# Designing a nanobody against a RelE/StbE family toxin

The target was an addiction module toxin of the RelE/StbE family, from an unclassified Parcubacteria group organism.

Target sequence: MASVKWSEDALKDLGRIDFVIAERIAAKVTWLEENFADIVPEKLHRDLSGLYKLRVGDYRVEYSVRGDFIIIEAVGHRRDIYRS

The starting nanobody (VHH), numbered sequentially along its chain: QVQLQESGGGLVQAGDSLRLSCAASGRTDGPYVMGWFRQAPGKEREFVAASFFESRYADSVKGRFTISRNNAKNTVYLQMNSLKPEDTAVYYCVAGLLTSIRDPRDPSQYDYWGQGTQVTVSS

Predicted starting complex, target first:
């Protein structure tokens, strides 16, 4: 069963986001954790950097999968995520 | 490390109001859920309120206490109206990472606890 871990960078990203929106992002990540076993590979789209994406309104969560862990790598507004 | 600074406690009469404040400072690892627990003499710590999605309250304080939060200041407030002698307790401010909290009523999910502020309600 997969378990979520938040990277240091992702936690910092989340801390810069409005708290109400951060709550919604955290809830969707909990949903991902609870439902990960039911997500078939063909529904997961991996970009060229090897990261998966989870959309939460105007925000997205970038994550990787390592063994039994879902690693939350970055969180950003979709408009802002291309700045770095 | 997060430090919690509580204020606003005191001695009041039944029916009075008090407002507790708690400011979080120090290095933060991310957004924090903040809330309040209390401990009366000879009793276990009990949940009072938490600012978590919708505000959450113990049944004994619903309708009388209101939690609110200023996210820009990392400060939580507890407005306590219609105070009763049974509200007499040390009130502890608590904080835990938003990403770690599943049940805000569970004291084990909060990593940071204030020193407590005494609220005494006389009859």
């Amino acid at each position: 069963m997969a378990s979520v871990k938040w990277s240091e960078d992702a936690l910092k990203d989340l801390g810069r986001i409005d708290f109400v929106i951060a709550e919604r992002i955290a809830a969707k990540v909990t949903w991902l954790e609870e439902n990960f076993a039911d997500i078939v590979p063909e529904k997961l789209h991996r970009d060229l950097s090897g990261l998966y994406k989870l959309r939460v309104g105007d925000y997205r969560v970038e994550y990787s999968v390592r063994g039994d862990f879902i690693i939350i790598e970055a969180v950003g507004h979709r408009r802002d995520i291309y700045r770095s | 490390q997060v430090q919690l600074q509580e204020s606003g406690g005191g001695l009041v009469q039944a029916g009075d109001s008090l407002r507790l404040s708690c400011a979080a400072s120090g290095r933060t690892d991310g957004p924090y859920v903040m809330g309040w627990f209390r401990q009366a003499p000879g009793k276990e710590r009990e949940f009072v309120a938490a600012s978590f999605f919708e505000s959450r309250y113990a049944d004994s304080v619903k309708g009388r206490f209101t939690i609110s939060r200023n996210n820009a200041k990392n400060t939580v407030y507890l407005q306590m109206n219609s105070l009763k002698p049974e509200d007499t307790a040390v009130y502890y401010c608590v904080a835990g990472l938003l990403t770690s909290i599943r049940d805000p009523r569970d004291p084990s999910q909060y990593d940071y606890w204030g020193q407590g502020t005494q609220v005494t309600v006389s009859s």

The site was a largely helical surface running from target E8 to E33, together with W6 on a strand. It mixed nonpolar residues, such as L11, L14 and F19, with charged ones, such as K12 and E23. All structures and outcomes here were model predictions, untested by experiment.

At the start, binder P31 in CDR1 lay against target L14, G15 and F19, while F53 in CDR2 met target E23. Framework residues R69 and N71 also touched target F19. In CDR3, L98 covered target A22, E23 and A26, T99 met target W6 and L11, and R102 formed a salt bridge with target E33. Each candidate introduced substitutions into the baseline, the best binder up to that point, and was compared with it.

## 1. Position 53

The first candidate modeled F to S at position 53, in CDR2, and it appeared to enhance predicted binding greatly. F53 had rested against target E23 and made a backbone hydrogen bond to it. Serine kept that bond and added another, plausibly because a hydroxyl suits a carboxylate. Binder F52 gained contact with target E23, and L98 with target F19, which R69 left. This became the baseline.

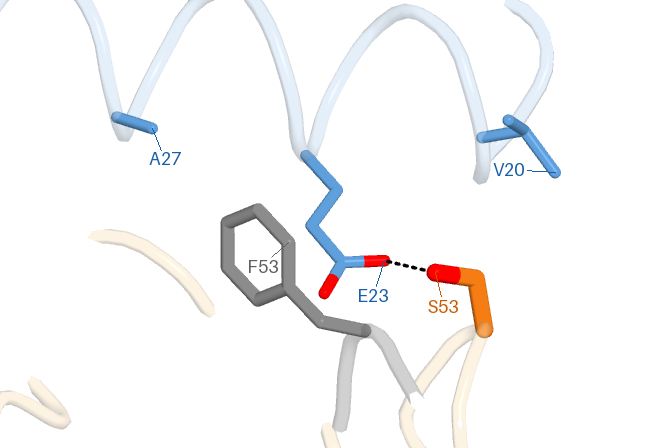
F to S at position 53 near target V20, E23 and A27, with the old side chain gray, the new one orange and target residues blue. These views use one predicted model apiece and draw its polar contacts as dashes; a bond that most other predictions lack is treated as absent in the text.

## 2. Positions 32 and 53

When it came to Y to A at position 32 with S to L at position 53, predicted binding got much worse. CDR1 residue 32 only grazed target F19 in either form. L53 lay against target E23 and A27 and kept the backbone bond, but lacked serine's additional hydrogen bond. The contacts just gained by binder F52 and L98 also vanished. Either substitution could have contributed, and neither was kept.

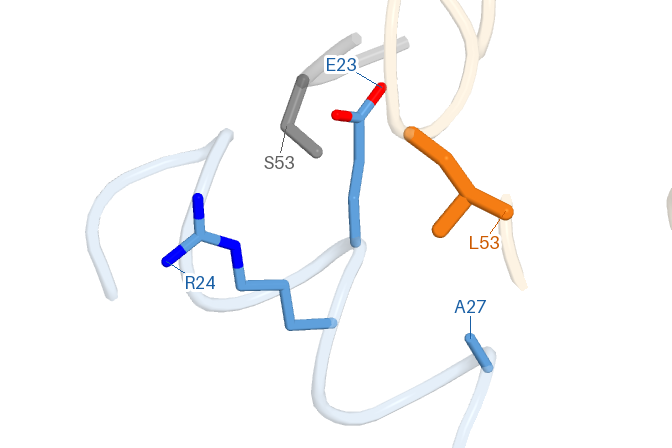
S to L at position 53 near target E23, R24 and A27, with the old binder laid onto the new pose.

## 3. Positions 27, 53 and 56

Target engagement by the candidate with R to N at position 27, S to D at position 53 and R to Y at position 56 was predicted to wane sharply. It could not be placed reliably on the target. Binder R27 had made no stable contact, and R56 had brushed target E23. Aspartate beside E23 might have been repelled, especially with a nearby positive charge removed. The baseline stood.

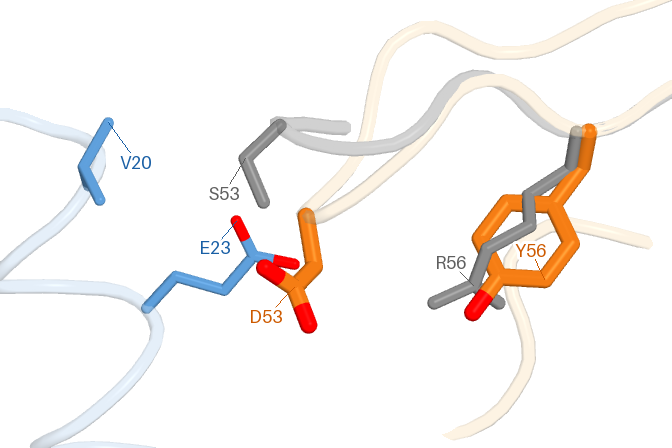
S to D at position 53 and R to Y at position 56 near target V20 and E23, laid onto the earlier pose.

## 4. Position 51

Introducing S to K at position 51, in CDR2, greatly lowered predicted affinity. Serine had skimmed target F19, whereas lysine found no lasting partner. The binder shifted, and S53 lost its backbone bond to target E23. A long side chain may have been hard to accommodate here, and it was discarded.

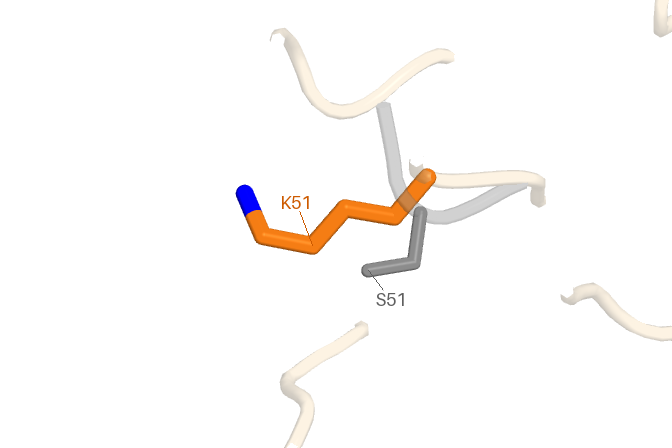
S to K at position 51, with the old binder laid onto the new pose and no target residue close enough to draw.

## 5. Positions 30, 52 and 98

Engineered into the baseline, G to N at position 30, F to M at position 52 and L to F at position 98 loosened predicted binding severely. No dependable complex emerged. Binder G30 had lightly touched target L11 and G15, F52 had met target E23, and L98 had covered target F19, A22, E23 and A26. A rigid ring may have fitted that patch poorly, though its effect was not isolated. All were dropped.

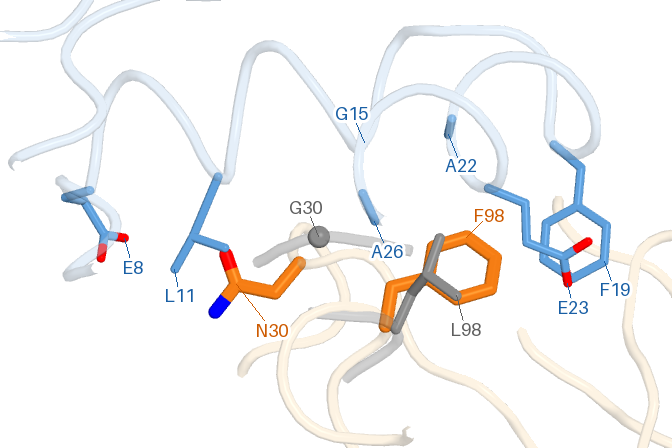
L to F at position 98 and G to N at position 30 near target L11, G15, F19, A22, E23 and A26.

## 6. Positions 29, 30 and 32

D to P at position 29, G to A at position 30 and Y to E at position 32, applied together, yielded a far looser predicted binder. Its placement was uncertain. The original CDR1 residues had only skirted target L11, K12, G15 and F19, so lost contacts explained little. Proline's backbone constraint, or a charge near target F19, might have disturbed the loop. The baseline remained.

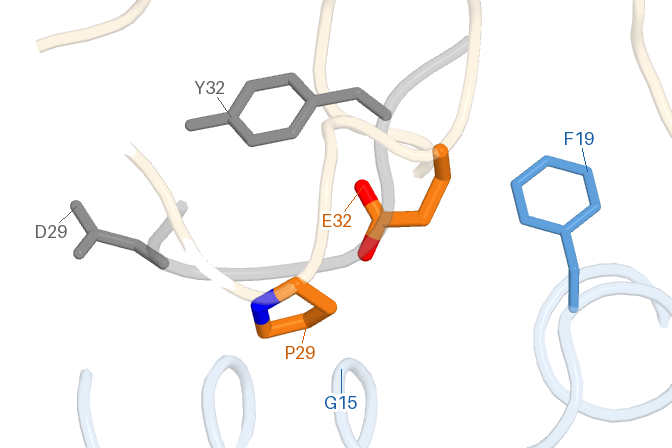
D to P at position 29 and Y to E at position 32 near target G15 and F19, laid onto the earlier pose.

## 7. Position 54

The next candidate modeled E to V at position 54, and it appeared to impair predicted binding severely. No trustworthy binding arrangement was found. This CDR2 glutamate had no consistent target partner, so contacts did not explain the result. Valine, which branches close to the backbone, may have disfavored the loop's shape. It was set aside.

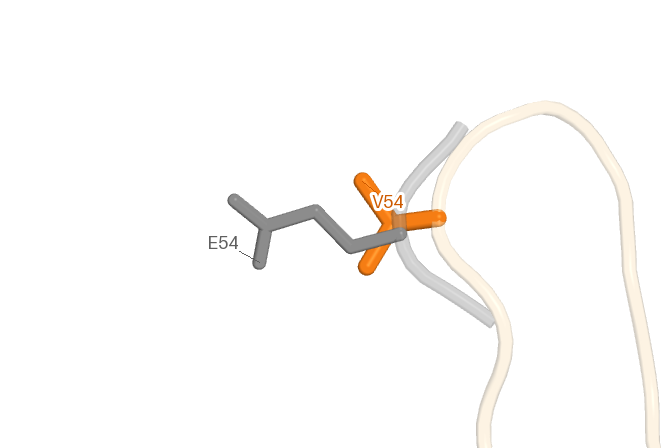
E to V at position 54, laid onto the earlier pose, with no target residue close enough to draw.

## 8. Positions 33, 98 and 99

As for V to R at position 33, L to T at position 98 and T to I at position 99, predicted binding got much worse. The complex was left poorly defined. Binder V33 had grazed target F19, while L98 and T99 had covered the largely nonpolar surface from target W6 to A26. Threonine at 98 offered less hydrocarbon, and arginine added charge near that surface, both possible costs. None was retained.

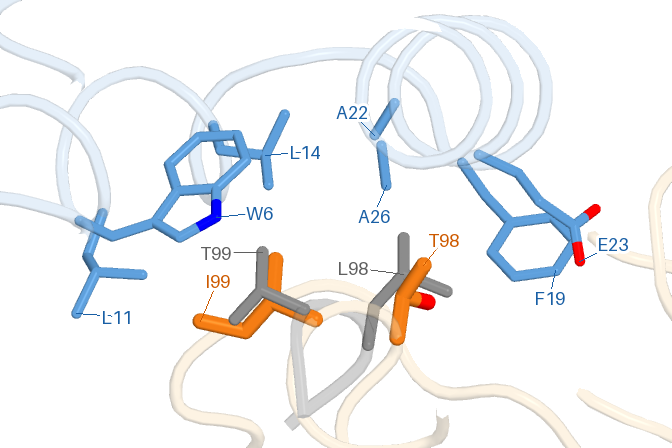
L to T at position 98 and T to I at position 99 near target W6, L11, F19, A22, E23 and A26.

## 9. Positions 29 and 30

Target engagement by the candidate with D to Q at position 29 and G to V at position 30 was predicted to intensify. Binder Q29 stayed peripheral, brushing target L11, K12 and now G15. Where glycine had scarcely reached the target, V30 settled against target L11 and K12, although binder P31 lost contact with target F19. Valine plausibly supplied useful nonpolar surface, but the substitutions were not separated. Both entered the baseline.

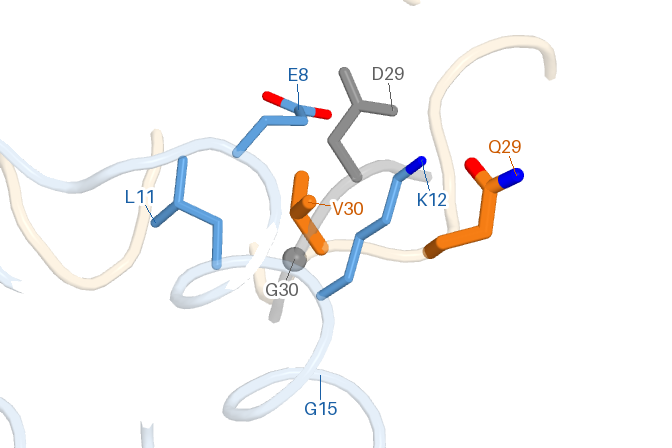
G to V at position 30 and D to Q at position 29 near target E8, L11, K12 and G15.

## 10. Position 54

Introducing E to R at position 54 kept predicted affinity about the same. Neither side chain held a stable target contact. Tolerance of this reversal suggested that the sign of the charge mattered little, and that valine's earlier penalty involved its shape or nonpolar character. The baseline kept E54.

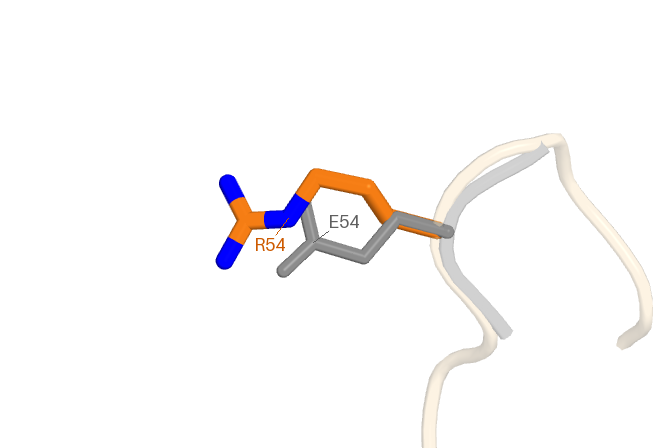
E to R at position 54, with no target residue close enough to draw.

## 11. Positions 29 and 102

Engineered into the baseline, Q to V at position 29 and R to H at position 102 loosened predicted binding markedly. Binder V29 took over contact with target K12 from V30, and P31 regained target F19. H102 still touched target T30 but lost arginine's salt bridge to target E33, consistent with histidine being shorter and mostly neutral. A salt bridge that binder R27 had by then formed with target E8 also disappeared. These losses probably outweighed the gains, and the pair was rejected.

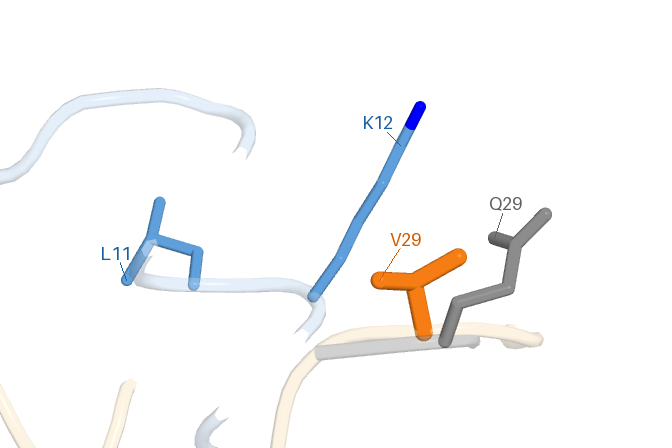
Q to V at position 29 near target L11 and K12.

## 12. Position 98

L to E at position 98, applied alone, yielded a far looser predicted binder. It had no convincing placement. Leucine had rested on target F19, A22 and E23. Glutamate would have brought negative charge onto a partly nonpolar patch beside another carboxylate, a likely mismatch. L98 stayed.

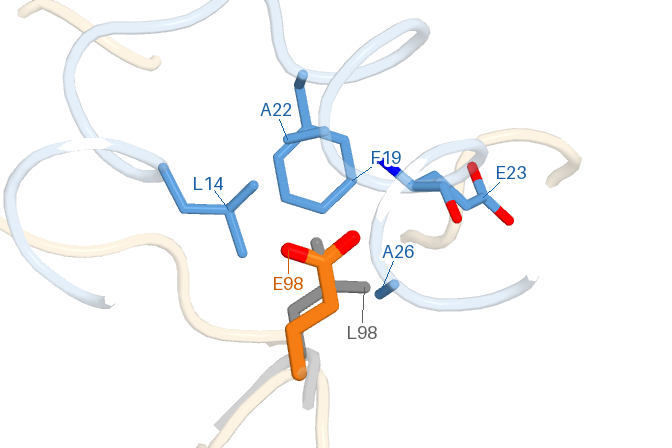
L to E at position 98 near target F19, A22, E23 and A26, laid onto the earlier pose.

## 13. Positions 52, 53 and 99

This candidate modeled F to Y at position 52, S to F at position 53 and T to V at position 99, and it appeared to enhance predicted binding. Binder Y52 touched target E23 more lightly than F52 had. The restored F53 lay against E23 and kept the backbone bond, giving up serine's extra hydrogen bond and contact with target V20. Binder P31 regained target F19.

Binder V99 met target W6 and L11 as threonine had, with a methyl replacing the hydroxyl. That nonpolar match may have helped, though no substitution could be credited alone. All were carried forward, showing that serine's extra bond was dispensable in this setting.

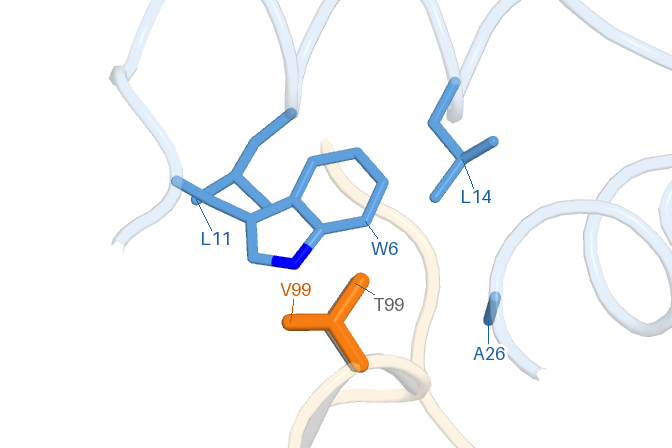
T to V at position 99 near target W6, L11, L14 and A26.

## 14. Positions 30, 53 and 98

When it came to V to T at position 30, F to Y at position 53 and L to Y at position 98, predicted binding got much worse. The binder's position was unresolved. Each substitution added a hydroxyl at an established contact: residue 30 against target L11 and K12, 53 against E23, and 98 against the F19 to A26 patch. Burying polar groups or crowding that patch could have been costly. The baseline held.

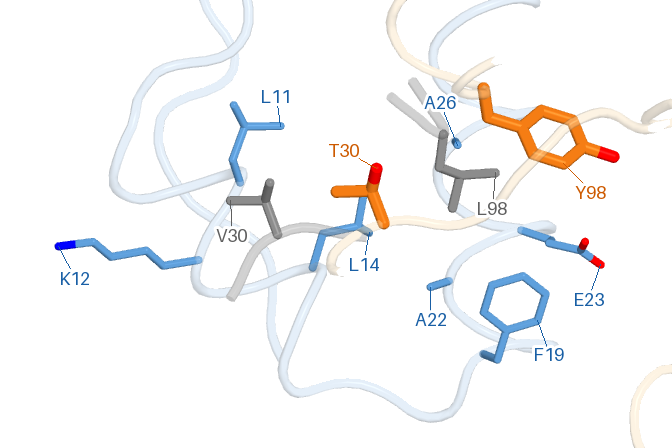
L to Y at position 98 and V to T at position 30 near target L11, K12, F19, A22, E23 and A26.

## 15. Positions 27, 31 and 99

Target engagement by the candidate with R to Q at position 27, P to I at position 31 and V to A at position 99 was predicted to wane steeply. No reliable complex formed in the model. Glutamine lacked the charge for a salt bridge to target E8, isoleucine replaced the compact ring against target L14, G15 and F19, and alanine offered less surface to target W6 and L11. Any might have mattered, and none was adopted.

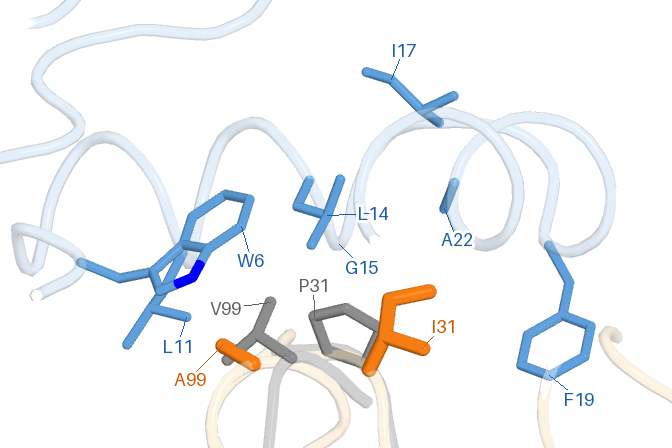
P to I at position 31 and V to A at position 99 near target W6, L11, L14, G15 and F19.

## 16. Positions 27, 33 and 51

Introducing R to N at position 27, V to L at position 33 and S to Y at position 51 greatly lowered predicted affinity. Binder N27 lost the salt bridge to target E8, while L33, like valine, only grazed target F19. Binder Y51 leaned on F19 more fully than serine had. The lost charge pair, or bulk at 51, may have outweighed that added contact. The baseline was unchanged.

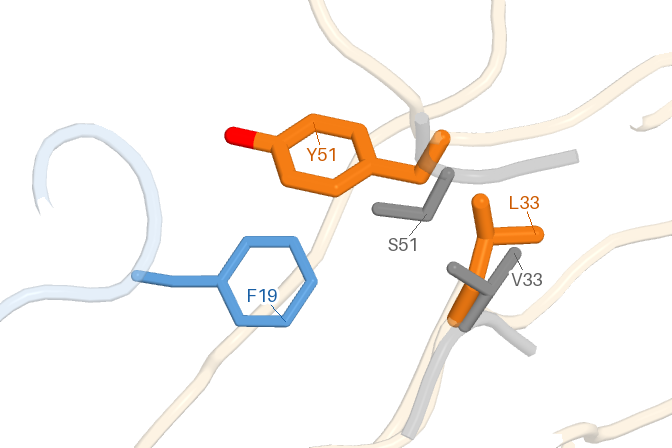
S to Y at position 51 and V to L at position 33 near target F19.

## 17. Positions 31, 52 and 99

Engineered into the baseline, P to L at position 31, Y to N at position 52 and V to L at position 99 loosened predicted binding severely. The candidate could not be positioned with confidence. Binder Y52 had only brushed target E23. The leucines may have crowded the places where P31 met target L14, G15 and F19 and V99 met target W6 and L11. These substitutions were not kept.

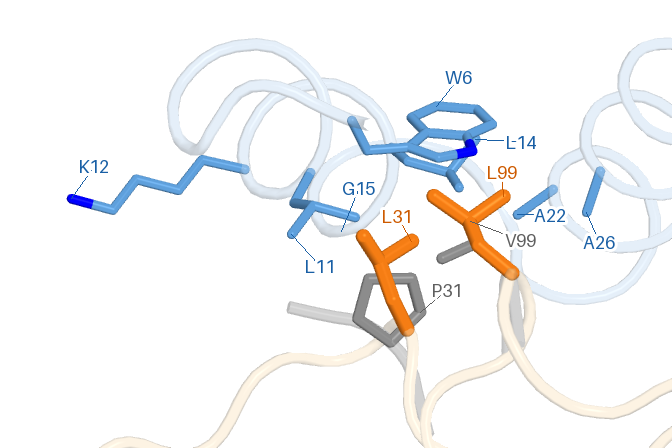
P to L at position 31 and V to L at position 99 near target W6, L11, L14 and G15, laid onto the earlier pose.

## What the predictions favored

The best design was candidate 13: QVQLQESGGGLVQAGDSLRLSCAASGRTQVPYVMGWFRQAPGKEREFVAASYFESRYADSVKGRFTISRNNAKNTVYLQMNSLKPEDTAVYYCVAGLLVSIRDPRDPSQYDYWGQGTQVTVSS

It differed from the start by Q29, V30, Y52 and V99, with position 53 back at F. It was predicted to bind far better than the start, through a confidently modeled interface.

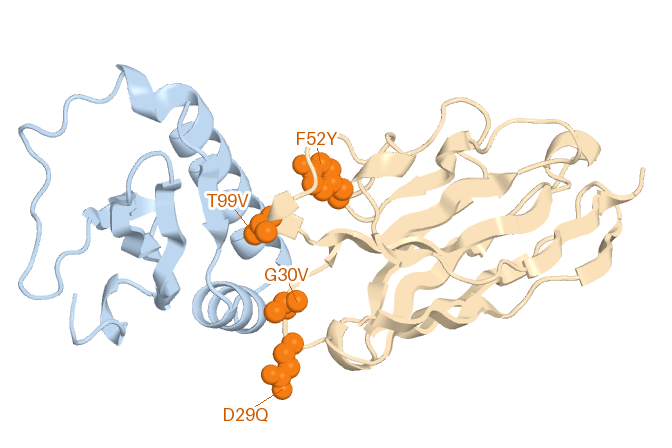
The whole final complex, with the target pale blue, the binder pale orange and side chains differing from the start as orange spheres.

The predictions favored compact nonpolar side chains at the center: binder V30 against target L11 and K12, P31 against L14, G15 and F19, L98 across F19, A22, E23 and A26, and V99 against W6 and L11. Binder position 53 supplied a backbone hydrogen bond to target E23, with serine or phenylalanine depending on context, while framework R69 touched target F19. At the edges, binder R27 and R102 paired with target E8 and E33.

The clearest things to avoid were glutamate at binder position 98, lysine at 51 and valine at 54, each unfavorable alone. Combined substitutions argued more tentatively against removing the salt-bridging arginines, replacing P31, or resizing the side chains at 98 and 99.